# Mutating a minibinder against Streptomyces Imm1

The target was the immunity protein Imm1 from Streptomyces.

Target sequence: MRTELTDAAIADGTAGTVLQVRLEDWFEVQIITGHTSQCSPRPASPHPSQWDLAASAPVGFAGPYDTLQVGLVPPLSAPEGWPQPLPAHPRQDPYDTSAAIWFGQVPAAQLRELVRAHGGENAHQYPSDEDWAQPYE

Starting minibinder sequence: SLERSLRKAKKRLTPEEFEDLLATLAQMTQNFNAMIAREAEESDGEGFEEYLEEQTKLFIKQLRKRIFFFVKAYEKKRAQ

Modelled complex:
């Protein structure tokens, strides 16, 4: 069962970039840690701004994380017991236009359980544009 | 083309699943428009049309990829 991306995100974080993880059953989960994310510990910003969340770790902290900010990409829905989704799209990767439903402070164990419940990570994380070309046009 | 991807998805999904797909794509489009609006406010206008064209091409690819994976996920779920 593949869990390499999820384990790396928990151990080393995502450095403020959204990590996309395809699951064995083709659902997608997104993971982010950084100074603008709902994660614990939260690293300090190297360049403070009015949008920064309160930090609980120094600049450059990479992990391990106790909780992470997790996005569930439709049609993936939250398992029972997950917190309420975040009310607003958190400021993060400015090119992230996904329709993920974001959850803050998701315990690492719950994230691992979600991945396990879906059979682990998919070996085919990113098909080429040609792999899903439409032969029935 | 995006239209062809949607026609294929409509054939492979139930009506309820297809409506979920459309709702997802609509939300993605809303998020894209919001991103572009923020970039337009921060731009001095120079080169913005070329930027917008490139970003729209990338976004269309993102939409087509989402359709593909959405269909794969639901078909897998139904095969259980």

All structures and binding changes described here were predicted by computation, and none was measured in the lab.

## Helix 3 and the target's aromatic residues

The first candidate, K72H, behaved in the prediction as a severely compromised binder compared with the starting design. K72, on binder helix 3, had rested against target W26, and with histidine there the binder could not be placed reliably. A lysine can lay its flexible aliphatic stem along an indole ring, which the shorter, stiffer histidine may have been unable to copy.

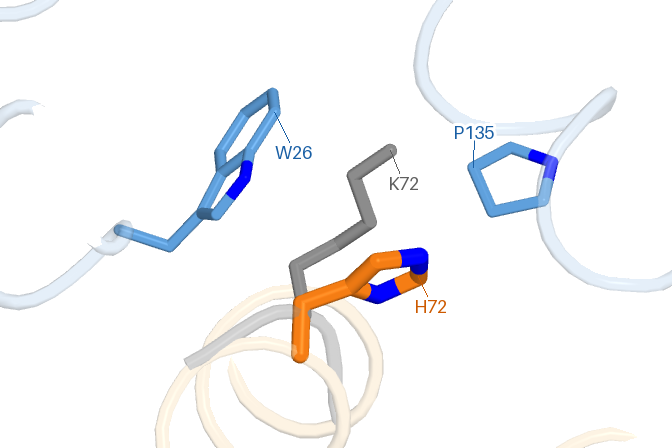
K72H beside target W26 and P135, with the old side chain in gray, the new one in orange and target residues in blue. Throughout, dashed lines are the polar contacts of just the one model drawn; a bond that most other predictions lack is treated as absent in the text.

Against the target, the modelled F32Y/K72R/Y74N form performed far worse than the incumbent, still the starting design. Binder F32 had contacted target T97, K72 target W26, and Y74 target P75. The mutations added a hydroxyl, broadened a charged tip and swapped a ring for a small amide. No dependable complex emerged, so I could not tell which change mattered.

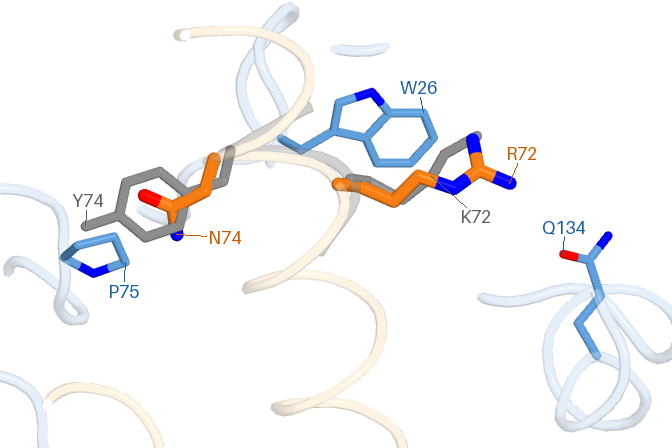
K72R and Y74N, with target W26, P75 and Q134.

For the R64K variant, binding was expected to be on par with the incumbent's. Binder R64 had lain against target W132, which the lysine only grazed. Binder I67 picked up that tryptophan as K65 let go of it, and binder K8 lost target Y136. The packing around the indole could apparently rearrange at little cost, but without a gain the mutation was left behind.

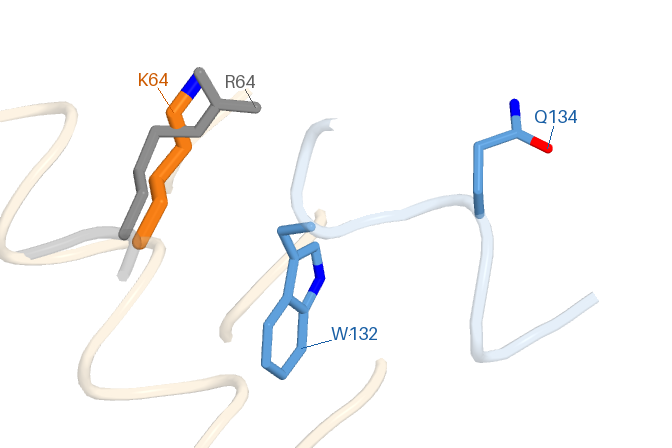
R64K near target W132 and Q134.

Predicted binding with N31F/Q55A worsened sharply. N31, on binder helix 2, had sat against target T97 and hydrogen-bonded to the backbone of target S98, while binder Q55 had touched target Y95. Phenylalanine cannot make that hydrogen bond, and alanine has little reach. I suspected the lost bond, although the mutations came together and gave no trustworthy structure to inspect.

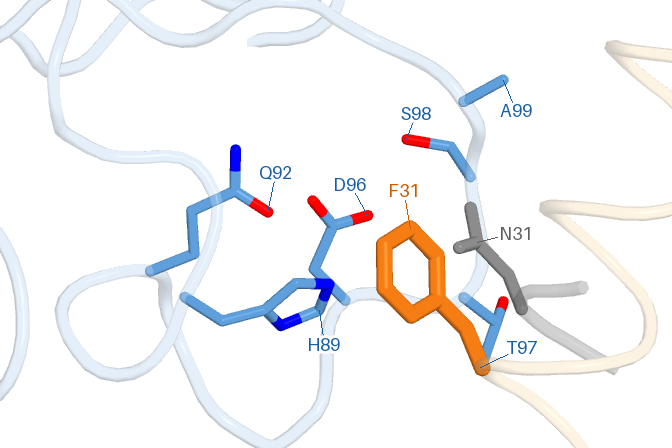
N31F among target H89, Q92 and D96 through A99.

With F68L/F70H, computed binding came out weaker than for the incumbent. Binder F68 had only brushed target P127 and W132, whereas F70 had covered target P74 and P75. Aromatic faces pair well with proline rings, so shrinking either side chain might have cost packing, but the variant's placement was too uncertain to say.

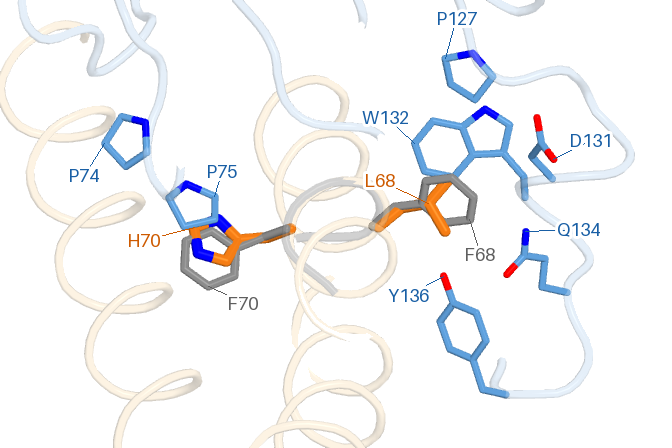
F68L and F70H, with target residues including P74, P75, P127 and W132.

Variant Q55W behaved as a binder equivalent to the incumbent in the prediction, and was not kept. The tryptophan leaned on target Y95 as the glutamine had, and binder F68 gained a contact with target Y136. Offering more aromatic surface to target Y95 seemed to buy nothing.

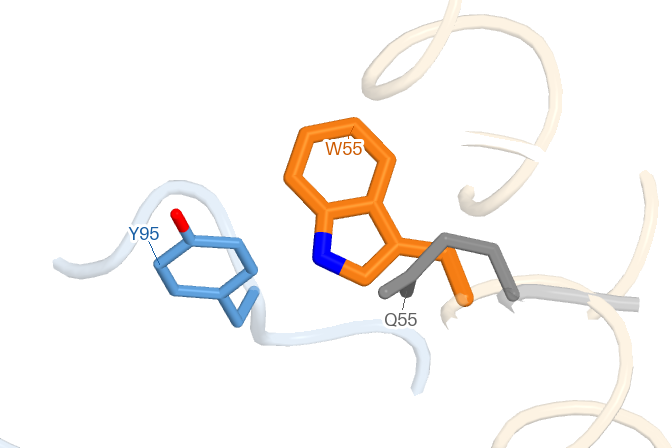
Q55W next to target Y95.

The F68S form was predicted to perform worse against the target than the incumbent. The phenylalanine's light contacts with target P127 and W132 had looked dispensable, yet with serine the binder found no convincing position. Both candidates that removed this ring had now lost ground. Perhaps it supported neighbouring side chains, since its own target contacts hardly explained the result.

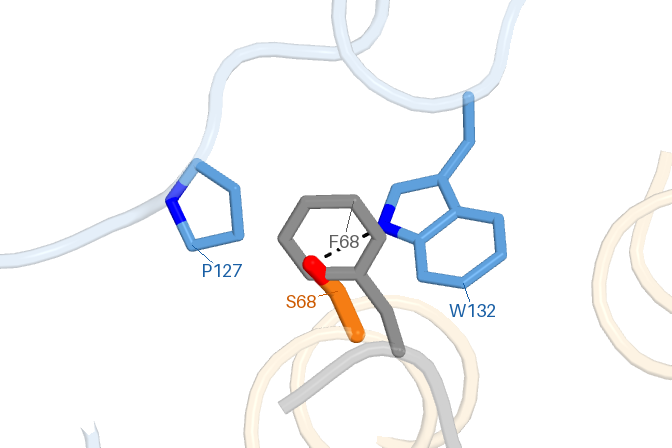
F68S with target P127 and W132.

## The target loops around P74 and T97

For the K8F/R66Q variant, binding was expected to be much stronger than the incumbent's, and it became the new incumbent. Binder R66 had rested on target V73, whereas Q66 hydrogen-bonded to the backbone of target P74. Binder Q62 also added packing to its hydrogen bond with target T97. On helix 1, binder K8 had touched target Y136, but F8 had no consistent partner in this model.

A neutral amide is a good donor for an exposed backbone carbonyl, which made Q66 the tempting explanation. Still, neither mutation was tried alone, and F8 or the removal of two positive charges could also have contributed.

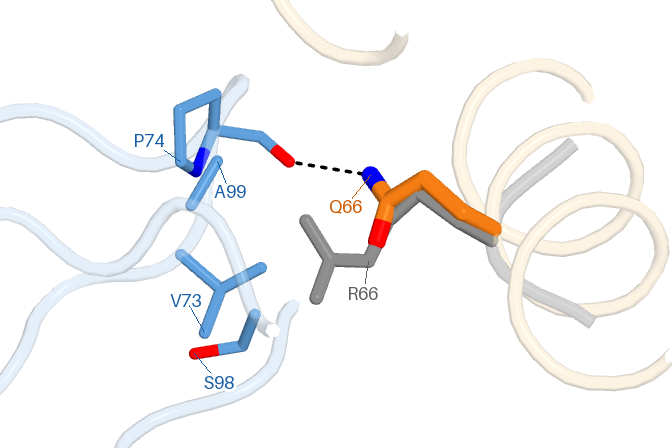
R66Q with target V73, P74, S98 and A99.

Modelled binding with M28W/R38W, added to this new incumbent, worsened greatly. Binder M28 had fitted against target S98 and A99, and R38 had just reached target P94. The variant gave no reliable arrangement. My guess was that a rigid indole could not fit where the pliable methionine had met the loop, though either tryptophan could have been responsible.

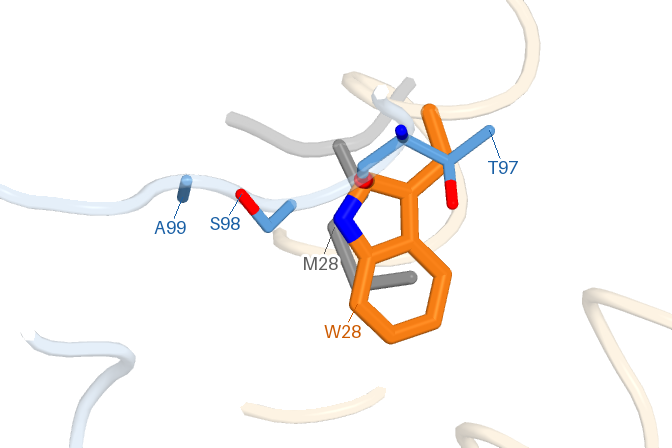
M28W beside target T97, S98 and A99.

With D20L/R38A/Q62K, predicted binding came out far weaker than for the incumbent. Binder position 20 had no regular target contact before or after, and position 38 traded a glancing contact with target P94 for one with target R91. Binder K62 still hydrogen-bonded to target T97 but lost the glutamine's packing against it. That suggested a hydrogen bond alone was not enough here, with the caveat that two other residues had changed.

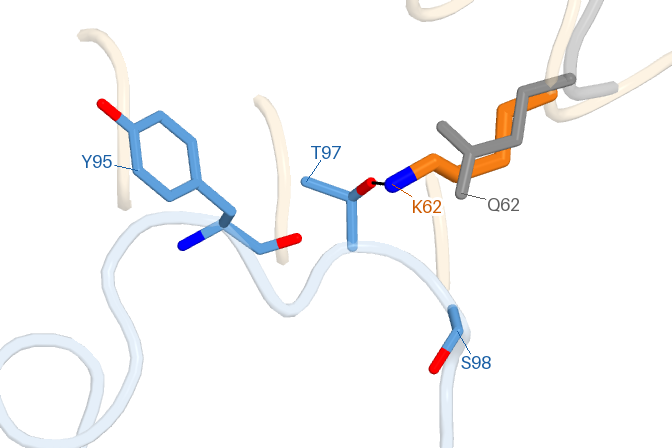
Q62K with target Y95, T97 and S98.

Variant K77Q behaved, by computation, as the incumbent's equal and was not carried forward. Binder K77 had made no lasting contact with the target, and the glutamine only skimmed target F27. That fitted a position at the rim whose charge mattered little.

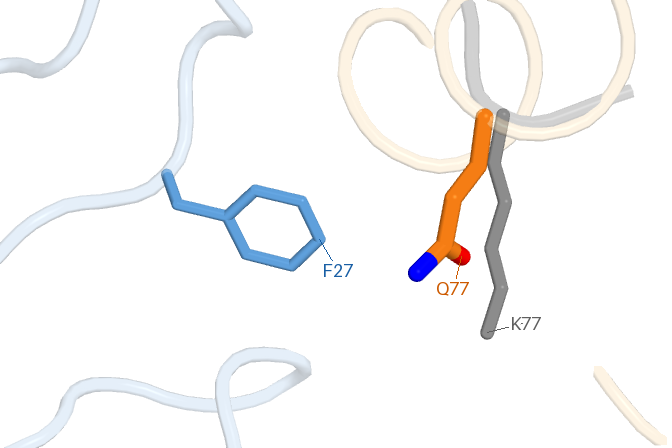
K77Q near target F27.

Against the target, the modelled N31R/K65F/Q66E form performed much worse than the incumbent. Binder R31 kept the asparagine's contacts, added a salt bridge to target D96, packed against target S98 and A99, and hydrogen-bonded to the backbone of target A100. Binder F65 retained the lysine's contact with target W132 and also reached target P127.

Binder E66, however, lost the hydrogen bond to target P74 and put a negative charge near target E28, while binder T24 came away from that proline. A carboxylate cannot donate to a carbonyl, and I inferred that this loss and the repulsion may have outweighed all the added contacts.

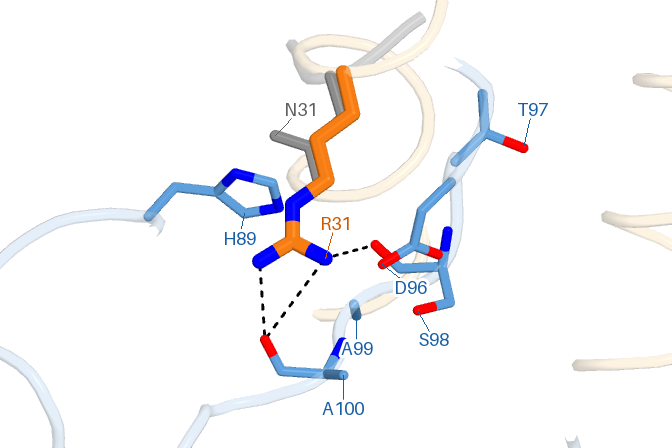
N31R with target H89 and the loop from D96 to A100.

## The C-terminal stretch of helix 3

Predicted binding with Y74L improved, and this candidate became the incumbent. The leucine lay against target P75 just as the tyrosine had. As the only mutation it earned the credit, although the unchanged contact did not reveal why. A compact aliphatic side chain may simply have fitted the proline better, and leucine is also the better helix former.

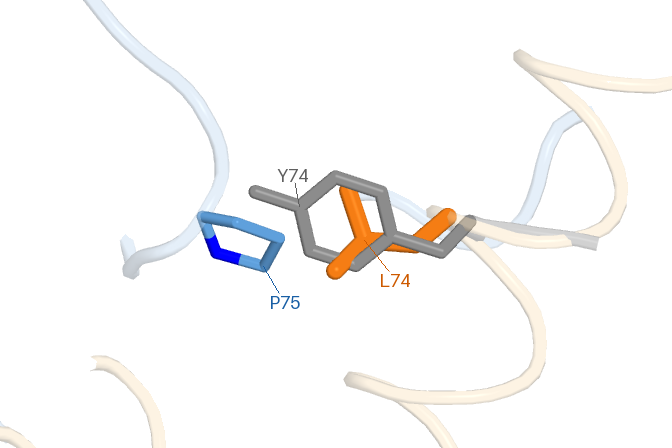
Y74L beside target P75.

With F59K/K72R, computed binding came out weaker than for the incumbent. Binder K59 replaced the phenylalanine's packing on target T97 with hydrogen bonds to that residue's side chain and backbone, while R72 stayed on target W26 like the lysine before it. Binder Q62 lost its packing against target T97, and binder F8 lost a contact it had by then formed with target P135. Polar bonds may have been poor compensation for nonpolar cover around the threonine, although K72R, now present in two losing candidates, could not be cleared.

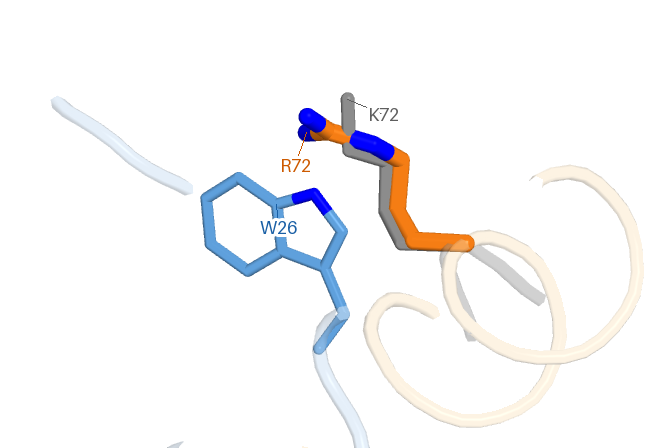
K72R next to target W26.

Variant K76R behaved in the model as a binder equivalent to the incumbent, which stayed in place. The arginine preserved the lysine's contact with target D25 and added a hydrogen bond to the backbone of target E24, and binder F69 gained target W132. A hydrogen bond at the edge of an interface competes with water, which may be why it brought no clear benefit.

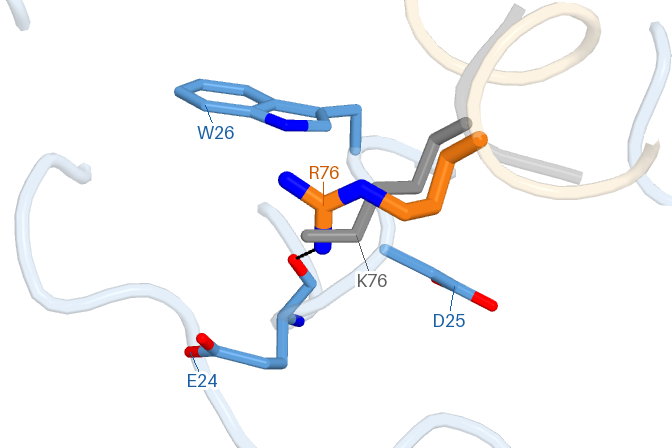
K76R with target E24, D25 and W26.

The D20A/F70H/K76R form was predicted to perform better than the incumbent, and all three mutations were carried forward. This time binder R76 formed a salt bridge with target E24 while staying against target D25, a natural match for an acidic loop. Binder H70 kept only target P75 of the two prolines that F70 had covered, and A20, like D20, had no stable target partner.

K76R alone had been neutral, so the gain seemed to need at least one of its companions. Alanine might have steadied helix 2, for instance. The result also showed that F70H could be tolerated, which cast more suspicion on F68L in their earlier pairing.

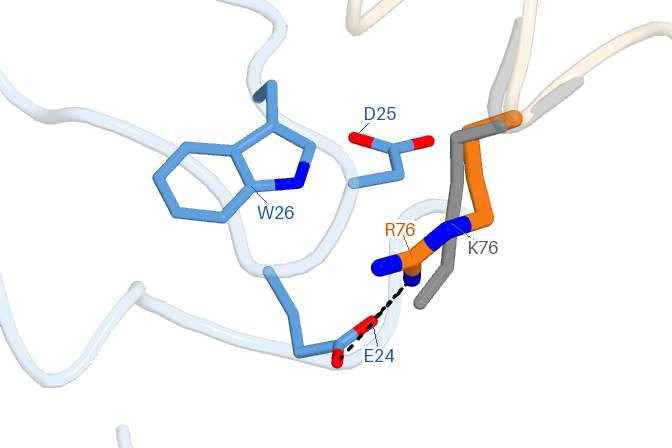
K76R in the D20A/F70H/K76R candidate, with target E24, D25 and W26.

## Binder Q62 and its surroundings

For the Q62F/F68Y variant, binding was expected to be far weaker than the incumbent's. Binder Q62 had both hydrogen-bonded to and packed against target T97, and F68 had by now settled onto target W132 and P135. Phenylalanine at 62 removed the hydrogen-bonding group, and tyrosine at 68 brought a hydroxyl to a largely nonpolar contact. Either could have hurt, and there was no credible complex to distinguish them.

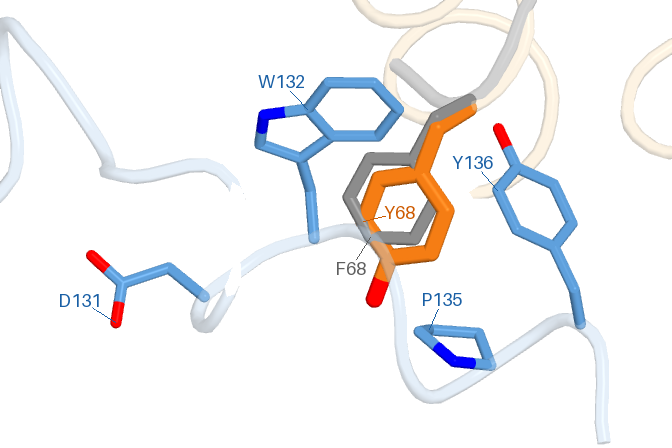
F68Y, with the variant superposed on the earlier design's pose, near target D131, W132, P135 and Y136.

Computed binding with Q62D/Q66F/A73N worsened steeply, and the binder's position again became uncertain. The mutations removed both glutamines, which had hydrogen-bonded to target T97 and the backbone of target P74. They also put a larger, polar group where binder A73 had nestled against target W26 and F27. Each change was a plausible cause.

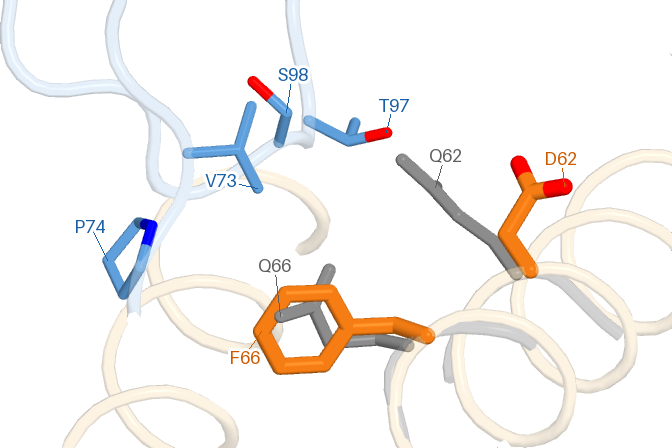
Q62D and Q66F, overlaid on the earlier design's pose, with target V73, P74, T97 and S98.

With N31D/R38E/Q62L, modelled binding came out much weaker than for the incumbent. Binder D31 lost the asparagine's hold on target T97 and S98, and L62 scarcely reached the threonine that Q62 had gripped. Binder R38, which in this incumbent lay against target P94 and bonded to its backbone, gave way to a glutamate paired with target R91. Binder Q27, E39 and F59 also lost their respective contacts with target A99, Y95 and T97. It looked as though the whole loop had been loosened, and a new salt bridge did not make up for it.

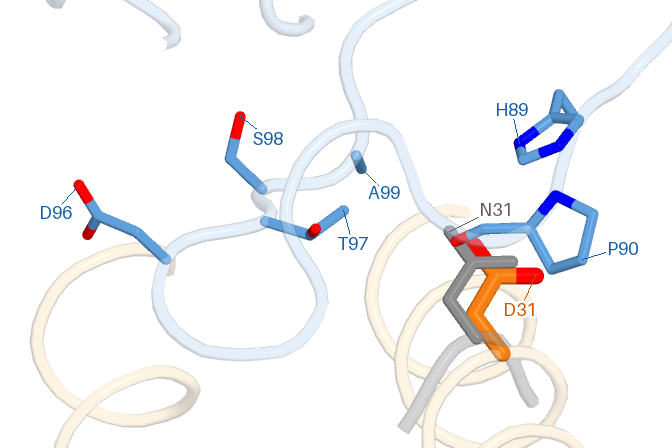
N31D with target H89, P90 and D96 through A99.

## The interface as a whole

The best design overall was K8F/D20A/R66Q/F70H/Y74L/K76R. It was predicted to bind far better than the starting design, and its interface was modelled with confidence.

Final sequence: SLERSLRFAKKRLTPEEFEALLATLAQMTQNFNAMIAREAEESDGEGFEEYLEEQTKLFIKQLRKQIFFHVKALERKRAQ

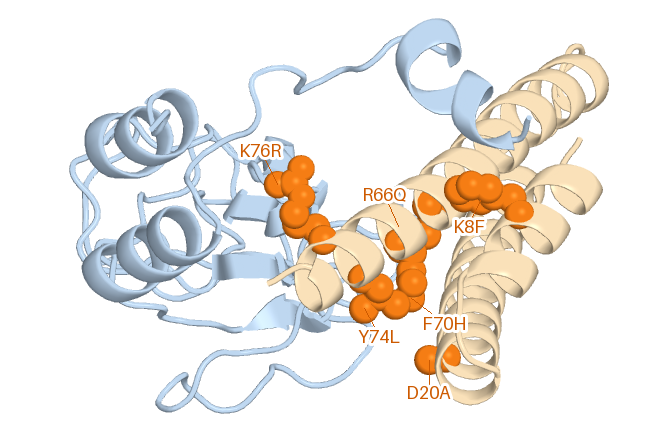
The whole final complex, with the target in pale blue, the binder in pale orange and the side chains that differ from the start as orange spheres.

Along the target loop from P94 to A99, the predictions favored neutral amides at binder positions 31 and 62, hydrogen-bonding to target S98 and T97 amid nonpolar packing from binder M28, F32, M35 and F59. At target P74 and P75, they favored a glutamine at binder 66 to bond to the backbone and a leucine at 74, the only gain traced to a single mutation. Binder position 70 accommodated phenylalanine or histidine.

Against the target's aromatic residues, the favored binder kept F68 and F69 on target W132, and F69, the long K72 and the small A73 on target W26. Positive side chains met the acidic residues, binder K61 pairing with target D129 and binder R76 with target E24, although that arginine gave no gain alone. The single mutations at binder 55, 64 and 77 made little predicted difference.

The predictions argued most directly against histidine at binder 72 and serine at 68. With less certainty, because the mutations came in groups, they also argued against replacing binder N31 or Q62, crowding helix 2 with tryptophans, and placing an acid at binder 66 near target E28. They favored preserving the amide hydrogen bonds and their surrounding packing over adding new contacts at their expense.